Designing a minibinder against a bacterial gamma-butyrobetaine hydroxylase-like N-terminal domain-containing protein

Target sequence: MGISRPRPIEIKRLPELPGLRVAWSDGHVSLFEGRALRLACPCATCIEEWSGEPILDPSTVPERVSAEDIQLVGLYGIRIGWSDGHGTGIYTFERLRALCPCETCASGRPGAAGAQRSSS

Starting binder, 68 residues: SPMALVRKIVDEALEGAQPYYSKSKEEVYAVLDAYIEKYEDQLDDNMLYKILQRFHEGAMARIKAANQ

Backbone model:
């Protein structure tokens, strides 16, 4: 057995935020704003496959876009059905954890040197 | 190439999940999980999400066809 990666043990919609709460197997809790997570959708209609350029125009995403449906995709991710009609994106659990906006997760991202910009 | 491996895994898992009419969605995805595990050391997260997306699309189409 290799090193265990954190996996969601609970995923709960938060209608008031709107957003998602994810409790992880390592005890961490992520709070995702719906619009931020929607803008991070990795699918081919949101991100150009070859260039990595965003295709999704942020102005077309409602401020209060919410997750309406969440379905597991095997042991490795979720598909989210959004209130704006979008539902083609699958978020791996590794990607969800990497998108966590909390200070601890943001400062621990590979290649990040805290929150500072670098010219080197 | 990474995309050649993605396509190989997706194609093998879609074929290995047959027949679709006799399986729940959970059973279909369990086949994918077994193929991902087999190749795990060769996969980065970008490849993993492409595998999940492509398999989902292919499996849903096949399940739909099997129900007709």
């Amino acid at each position: 057995m290799g090193i265990s990666r954190p996996r969601p043990i609970e995923i709960k919609r938060l209608p008031e935020l709107p957003g998602l709460r994810v409790a992880w197997s390592d005890g961490h809790v992520s709070l995702f704003e719906g619009r931020a997570l929607r803008l991070a959708c990795p699918c081919a209609t949101c991100i150009e496959e070859w260039s990595g350029e965003p295709i999704l125009d942020p102005s077309t995403v409602p401020e209060r876009v919410s997750a309406e449906d969440i379905q597991l995709v095997g042991l490795y991710g979720i598909r989210i059905g959004w209130s704006d009609g979008h539902g083609t994106g699958i978020y791996t659990f590794e990607r969800l954890r990497a998108l966590c906006p909390c200070e601890t997760c943001a400062s621990g991202r590979p290649g990040a040197a805290g929150a500072q910009r670098s010219s080197s | 190439s990474p995309m050649a491996l993605v396509r190989k895994i997706v194609d093998e898992a879609l074929e290995g999940a047959q027949p679709y009419y006799s399986k729940s969605k959970e059973e279909v995805y369990a086949v994918l999980d077994a193929y991902i595990e087999k190749y795990e050391d060769q996969l980065d997260d970008n490849m993993l999400y492409k595998i999940l997306q492509r398999f989902h699309e292919g499996a849903m189409a096949r399940i739909k066809a099997a129900n007709q």

The site on the target combines strand residues (Gln71, Val73, Tyr76, Arg79, Ile90, Thr92), loop residues (Pro42, Glu49, Gly74, Leu75) and the helical pair Glu94 and Arg95. The binder faces it with helices 2 and 3. All structures and binding effects here come from computation rather than measurement. Each mutant is made from, and compared with, the best design so far, called the parent.

1. What does Asp45His do in binder helix 3? Prediction: the mutant ranks lower. The parent's aspartate hydrogen-bonds to target Thr92 and sits close to the like-charged Glu94. Histidine removes that repulsion, but the mutant has no reliably modelled binding position, so its contacts cannot explain the loss.

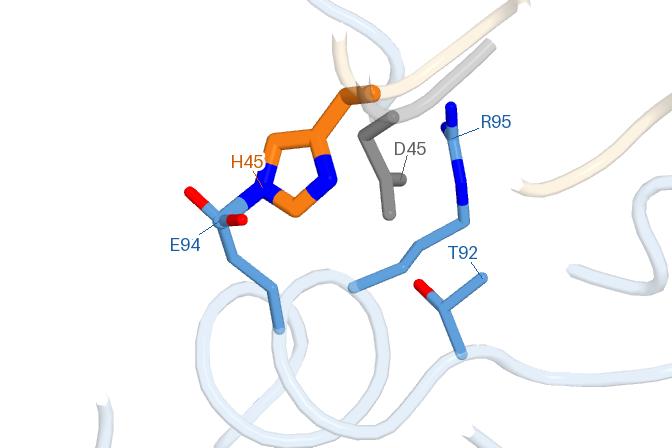
Asp45His beside target Thr92, Glu94 and Arg95, with the old side chain gray, the new one orange and target residues blue. In every panel, a dashed line is a polar contact in that particular model; the text follows the consensus of the predictions, so the two can differ.

2. How do Leu48Tyr, Tyr49Thr, Lys50Asn and Gln53Val fare together in helix 3? Prediction: a far poorer predicted binder. In the parent, Leu48 rests against target Tyr76 and Thr92, Tyr49 meets Pro42, Lys50 forms a salt bridge with target Glu49, and Gln53 hydrogen-bonds to the Thr88 backbone. The mutant's placement is uncertain, and no single replacement can be blamed.

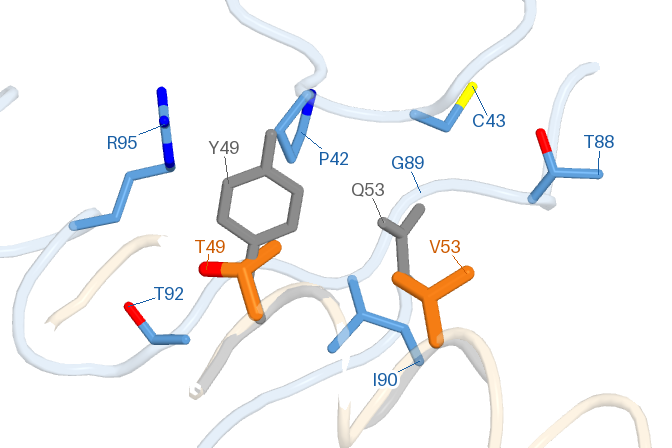
Gln53Val and Tyr49Thr overlaid on the parent's pose, near target Pro42, Thr88 and Ile90.

3. What about Gln53Asn alone? Prediction: it is expected to impair binding. The amide, one carbon shorter, still touches target Ile90 but loses the hydrogen bond to the Thr88 backbone, suggesting that reach matters. A new salt bridge from binder Asp45 to target Arg95 does not compensate.

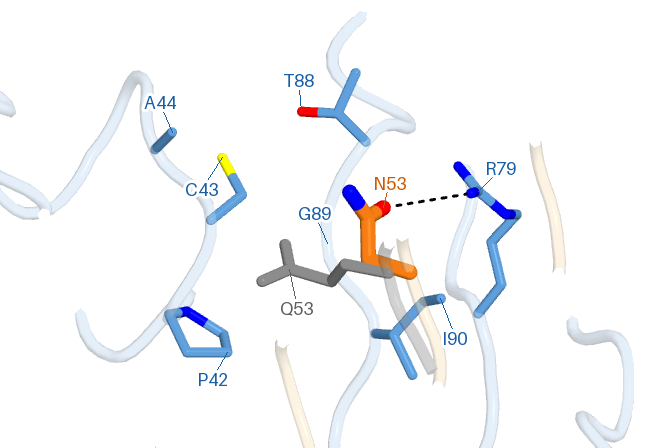
Gln53Asn near target Thr88, Gly89 and Ile90.

4. Does the extra carbon of Asp45Glu matter? Prediction: modelled affinity is higher. Glutamate keeps the hydrogen bond to target Thr92 and forms a salt bridge with Arg95. It still touches Glu94 without the close approach of like charges, so the longer chain probably places its charge better. This mutant becomes the parent.

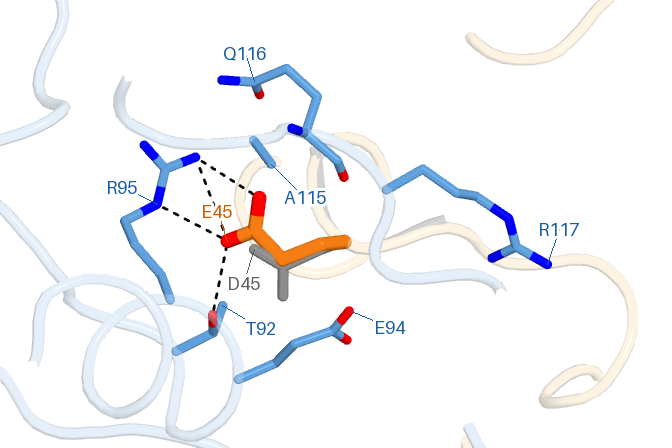
Asp45Glu beside target Thr92, Glu94 and Arg95.

5. What follows from Asp33Asn in helix 2? Prediction: a better predicted binder. Both side chains lie against target Gly74, Leu75 and Tyr76 and hydrogen-bond to the Leu75 backbone. Elsewhere, binder His56 loses its hydrogen bond to target Arg79. The contacts do not explain the gain, though a neutral amide may cost less to shield from water. Asn33 is carried forward.

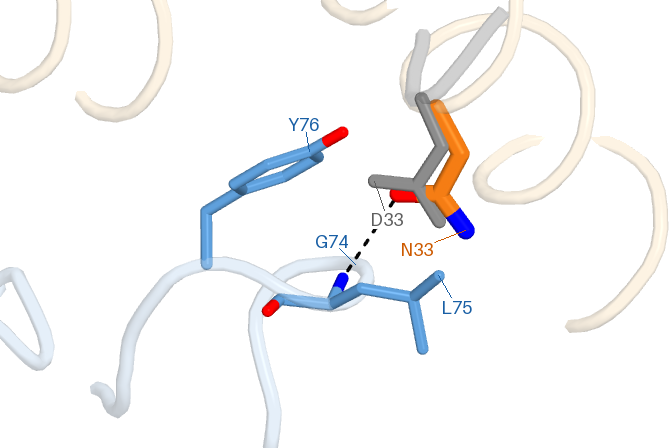
Asp33Asn beside target Gly74, Leu75 and Tyr76.

6. How does Leu48Asn compare? Prediction: it ranks far lower. Leucine supplies a nonpolar surface against target Tyr76 and Thr92, and the mutant cannot be placed with confidence. A polar amide is probably a poor partner for that patch, despite its similar size.

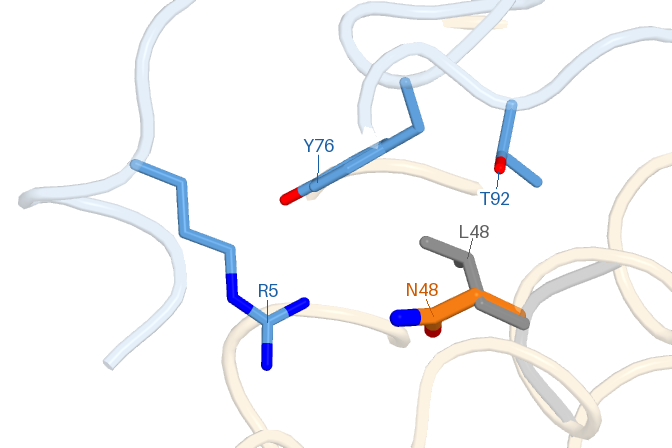
Leu48Asn overlaid on the parent's pose, near target Tyr76 and Thr92.

7. What does Leu52Met, an exchange of nonpolar residues in helix 3, bring? Prediction: computed affinity is much lower. Methionine keeps leucine's contacts with target Val73, Tyr76 and Ile90 and adds Gly77, while binder Lys50 loses its salt bridge to target Glu49. The longer, more flexible chain may fit less well even though it touches more.

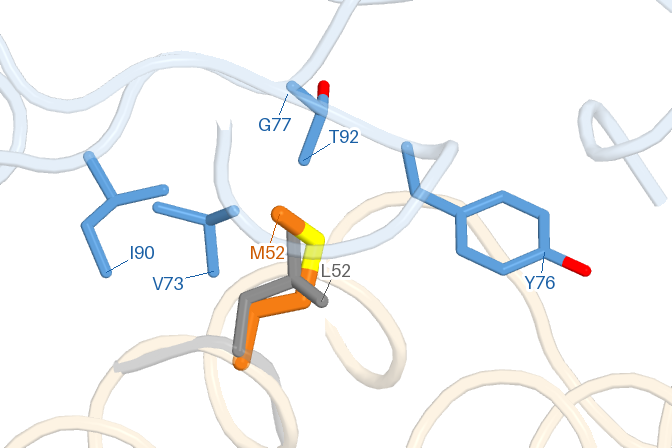
Leu52Met among target Val73, Tyr76, Gly77 and Ile90.

8. What if Lys25Glu, Asn33Asp, Glu45Asp and His56Tyr come together? Prediction: the combination ranks lower. Binder Tyr56 gains hydrogen bonds to target Gln71 and Arg79, and position 25 in helix 2 only grazes Gln71 either way. The other two replacements undo earlier gains, including the salt bridge to target Arg95. Those reversals plausibly explain the loss, leaving tyrosine's own effect unknown.

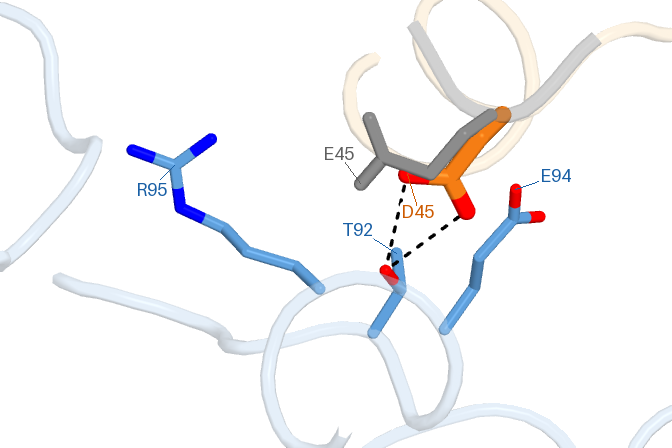
Glu45Asp beside target Thr92, Glu94 and Arg95.

9. Does Tyr29Phe in helix 2 make a difference? Prediction: modelled affinity is about the same. Either ring lies against target Val73 and Gly74, suggesting that the hydroxyl adds little. Binder His56 also picks up a contact with Val73. The parent keeps Tyr29.

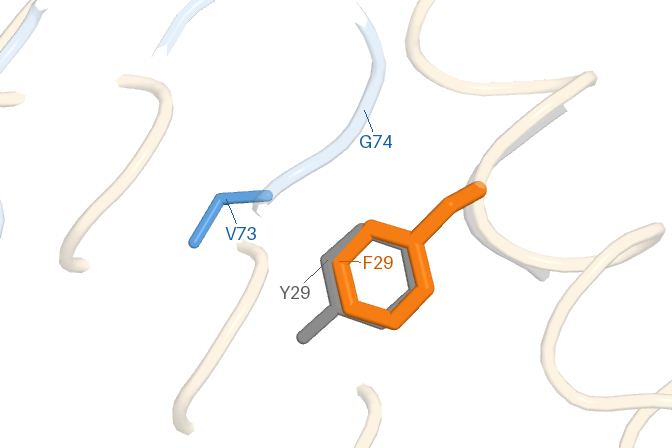
Tyr29Phe beside target Val73 and Gly74.

10. How does Glu37Phe fare, further along helix 2? Prediction: it is expected to impair binding greatly. Both residues only brush target Tyr76, so the contacts leave the drop unexplained. One possibility is that the ring remains unfavorably exposed to water.

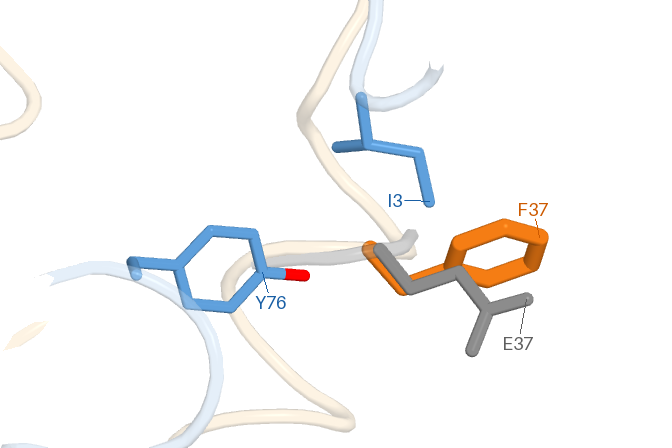
Glu37Phe near target Ile3 and Tyr76.

11. What comes of combining Pro2Ser, Tyr49His, Lys50Phe and Met60Glu? Prediction: the set is expected to improve binding. Binder His49 still meets target Pro42, but lacks the Pro42 backbone hydrogen bond and Ile90 contact that tyrosine makes in this parent. Phe50 lies against target Glu49 in place of a salt bridge. Glu60 in helix 3 lightly touches target Gln71, where methionine had no consistent contact, and position 2 in helix 1 has no stable partner either way. No replacement can be credited alone, and all four enter the parent.

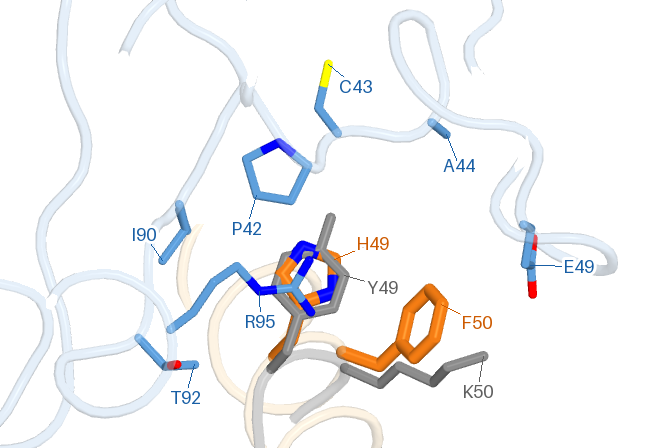
Tyr49His and Lys50Phe near target Pro42, Glu49 and Ile90.

12. What happens with His49Val? Prediction: a much poorer predicted binder. Valine touches target Thr92 instead of Pro42. Its short, beta-branched side chain probably cannot reach the proline, and is also less suited to a helix.

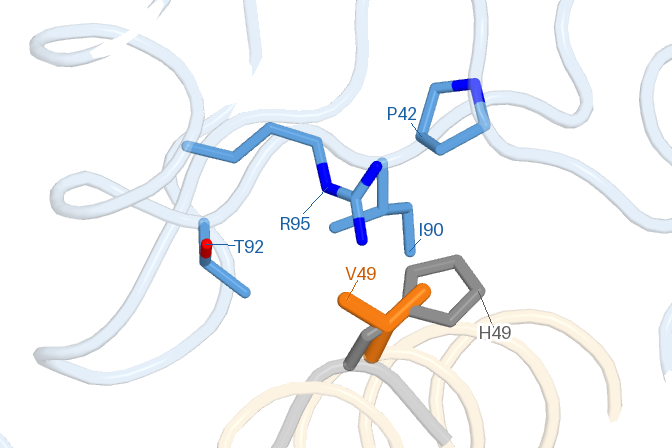
His49Val near target Pro42 and Thr92.

13. What does the charge reversal Glu60Lys do? Prediction: computed affinity is far lower. Glutamate only skims target Gln71, and the mutant has no dependable pose, so direct contacts explain little. Repulsion from positive target residues such as Arg79 is one possible cause.

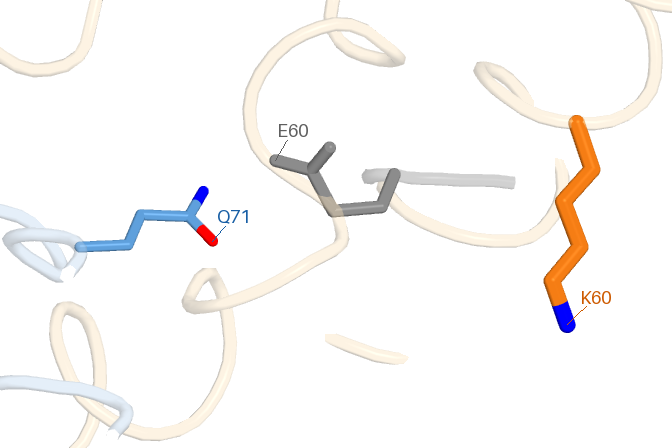
Glu60Lys overlaid on the parent's pose, near target Gln71.

14. How does Glu45Leu compare? Prediction: it ranks far below the parent. The mutant's binding position is uncertain, but a leucine side chain can make neither glutamate's hydrogen bond to target Thr92 nor its salt bridge to Arg95. This fits a preference for an acid here.

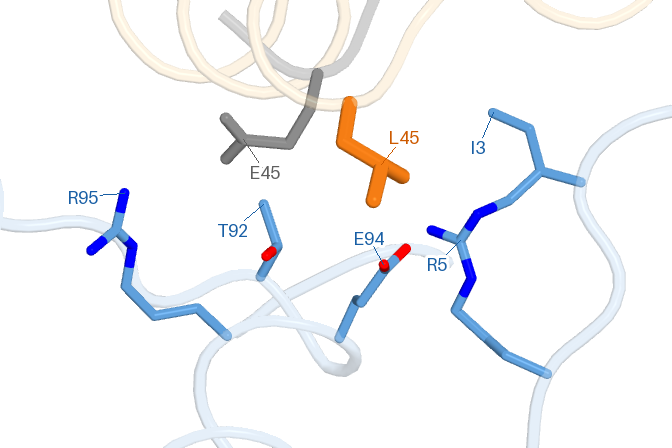
Glu45Leu near target Thr92, Glu94 and Arg95.

15. What about Leu48Ser? Prediction: it is expected to impair binding severely. No trustworthy pose emerges, and serine is probably too small and polar to replace leucine against target Tyr76 and Thr92. The result echoes that of asparagine.

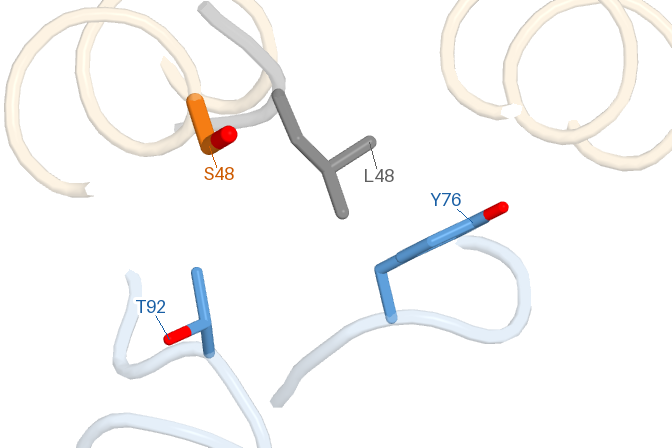
Leu48Ser near target Tyr76 and Thr92.

16. Where does His49Leu land? Prediction: it ranks about level with the parent. Leucine retains the contact with target Pro42 and adds Thr92, supporting the idea that reaching the proline matters. Binder Asn46 gains a hydrogen bond to target Arg95, and binder His56 bonds to Gln71 and touches Val73, without clear benefit. His49 stays.

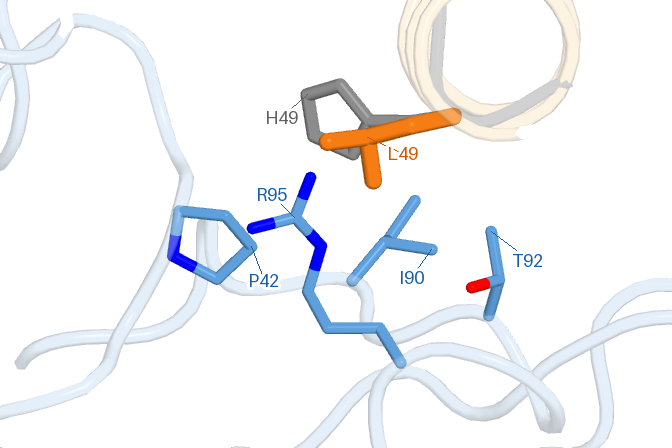
His49Leu near target Pro42, Thr92 and Arg95.

The best design is mutant 11, which carries Pro2Ser, Asp33Asn, Asp45Glu, Tyr49His, Lys50Phe and Met60Glu. It is a far better predicted binder than the start, with a confidently modelled interface.

Its sequence: SSMALVRKIVDEALEGAQPYYSKSKEEVYAVLNAYIEKYEDQLDENMLHFILQRFHEGAEARIKAANQ

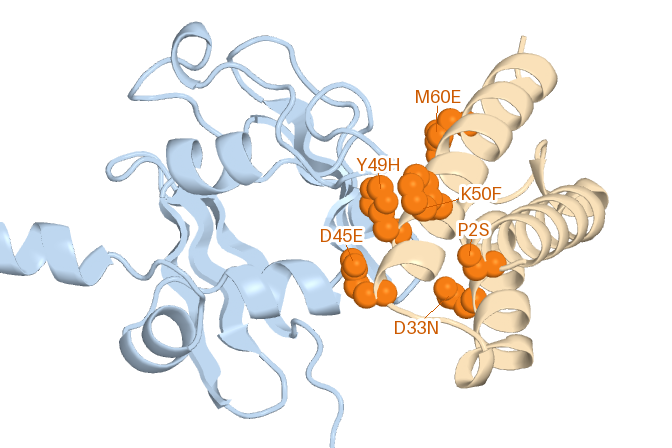
The whole final complex, with the target pale blue, the binder pale orange and side chains that differ from the start as orange spheres.

For this target, the predictions favor a nonpolar center, with binder Leu48 and Leu52 covering target Val73, Tyr76, Ile90 and Thr92, flanked by binder Ile36 and an aromatic ring at 29. Around it, they favor neutral Asn33 at the target's Leu75 backbone and Glu45 reaching Thr92 and Arg95. Histidine or leucine at binder position 49 serves to meet target Pro42, and glutamine is preferred to asparagine at 53. Binder His56 lies against target Arg79 and Ile90 but is never varied alone, while Phe50 and Glu60 arrive only within a group.

The predictions disfavor small polar residues at 48, methionine at 52, valine at 49, loss of the acid at 45, phenylalanine at 37 and lysine at 60. Extra contacts alone do not reliably raise predicted affinity.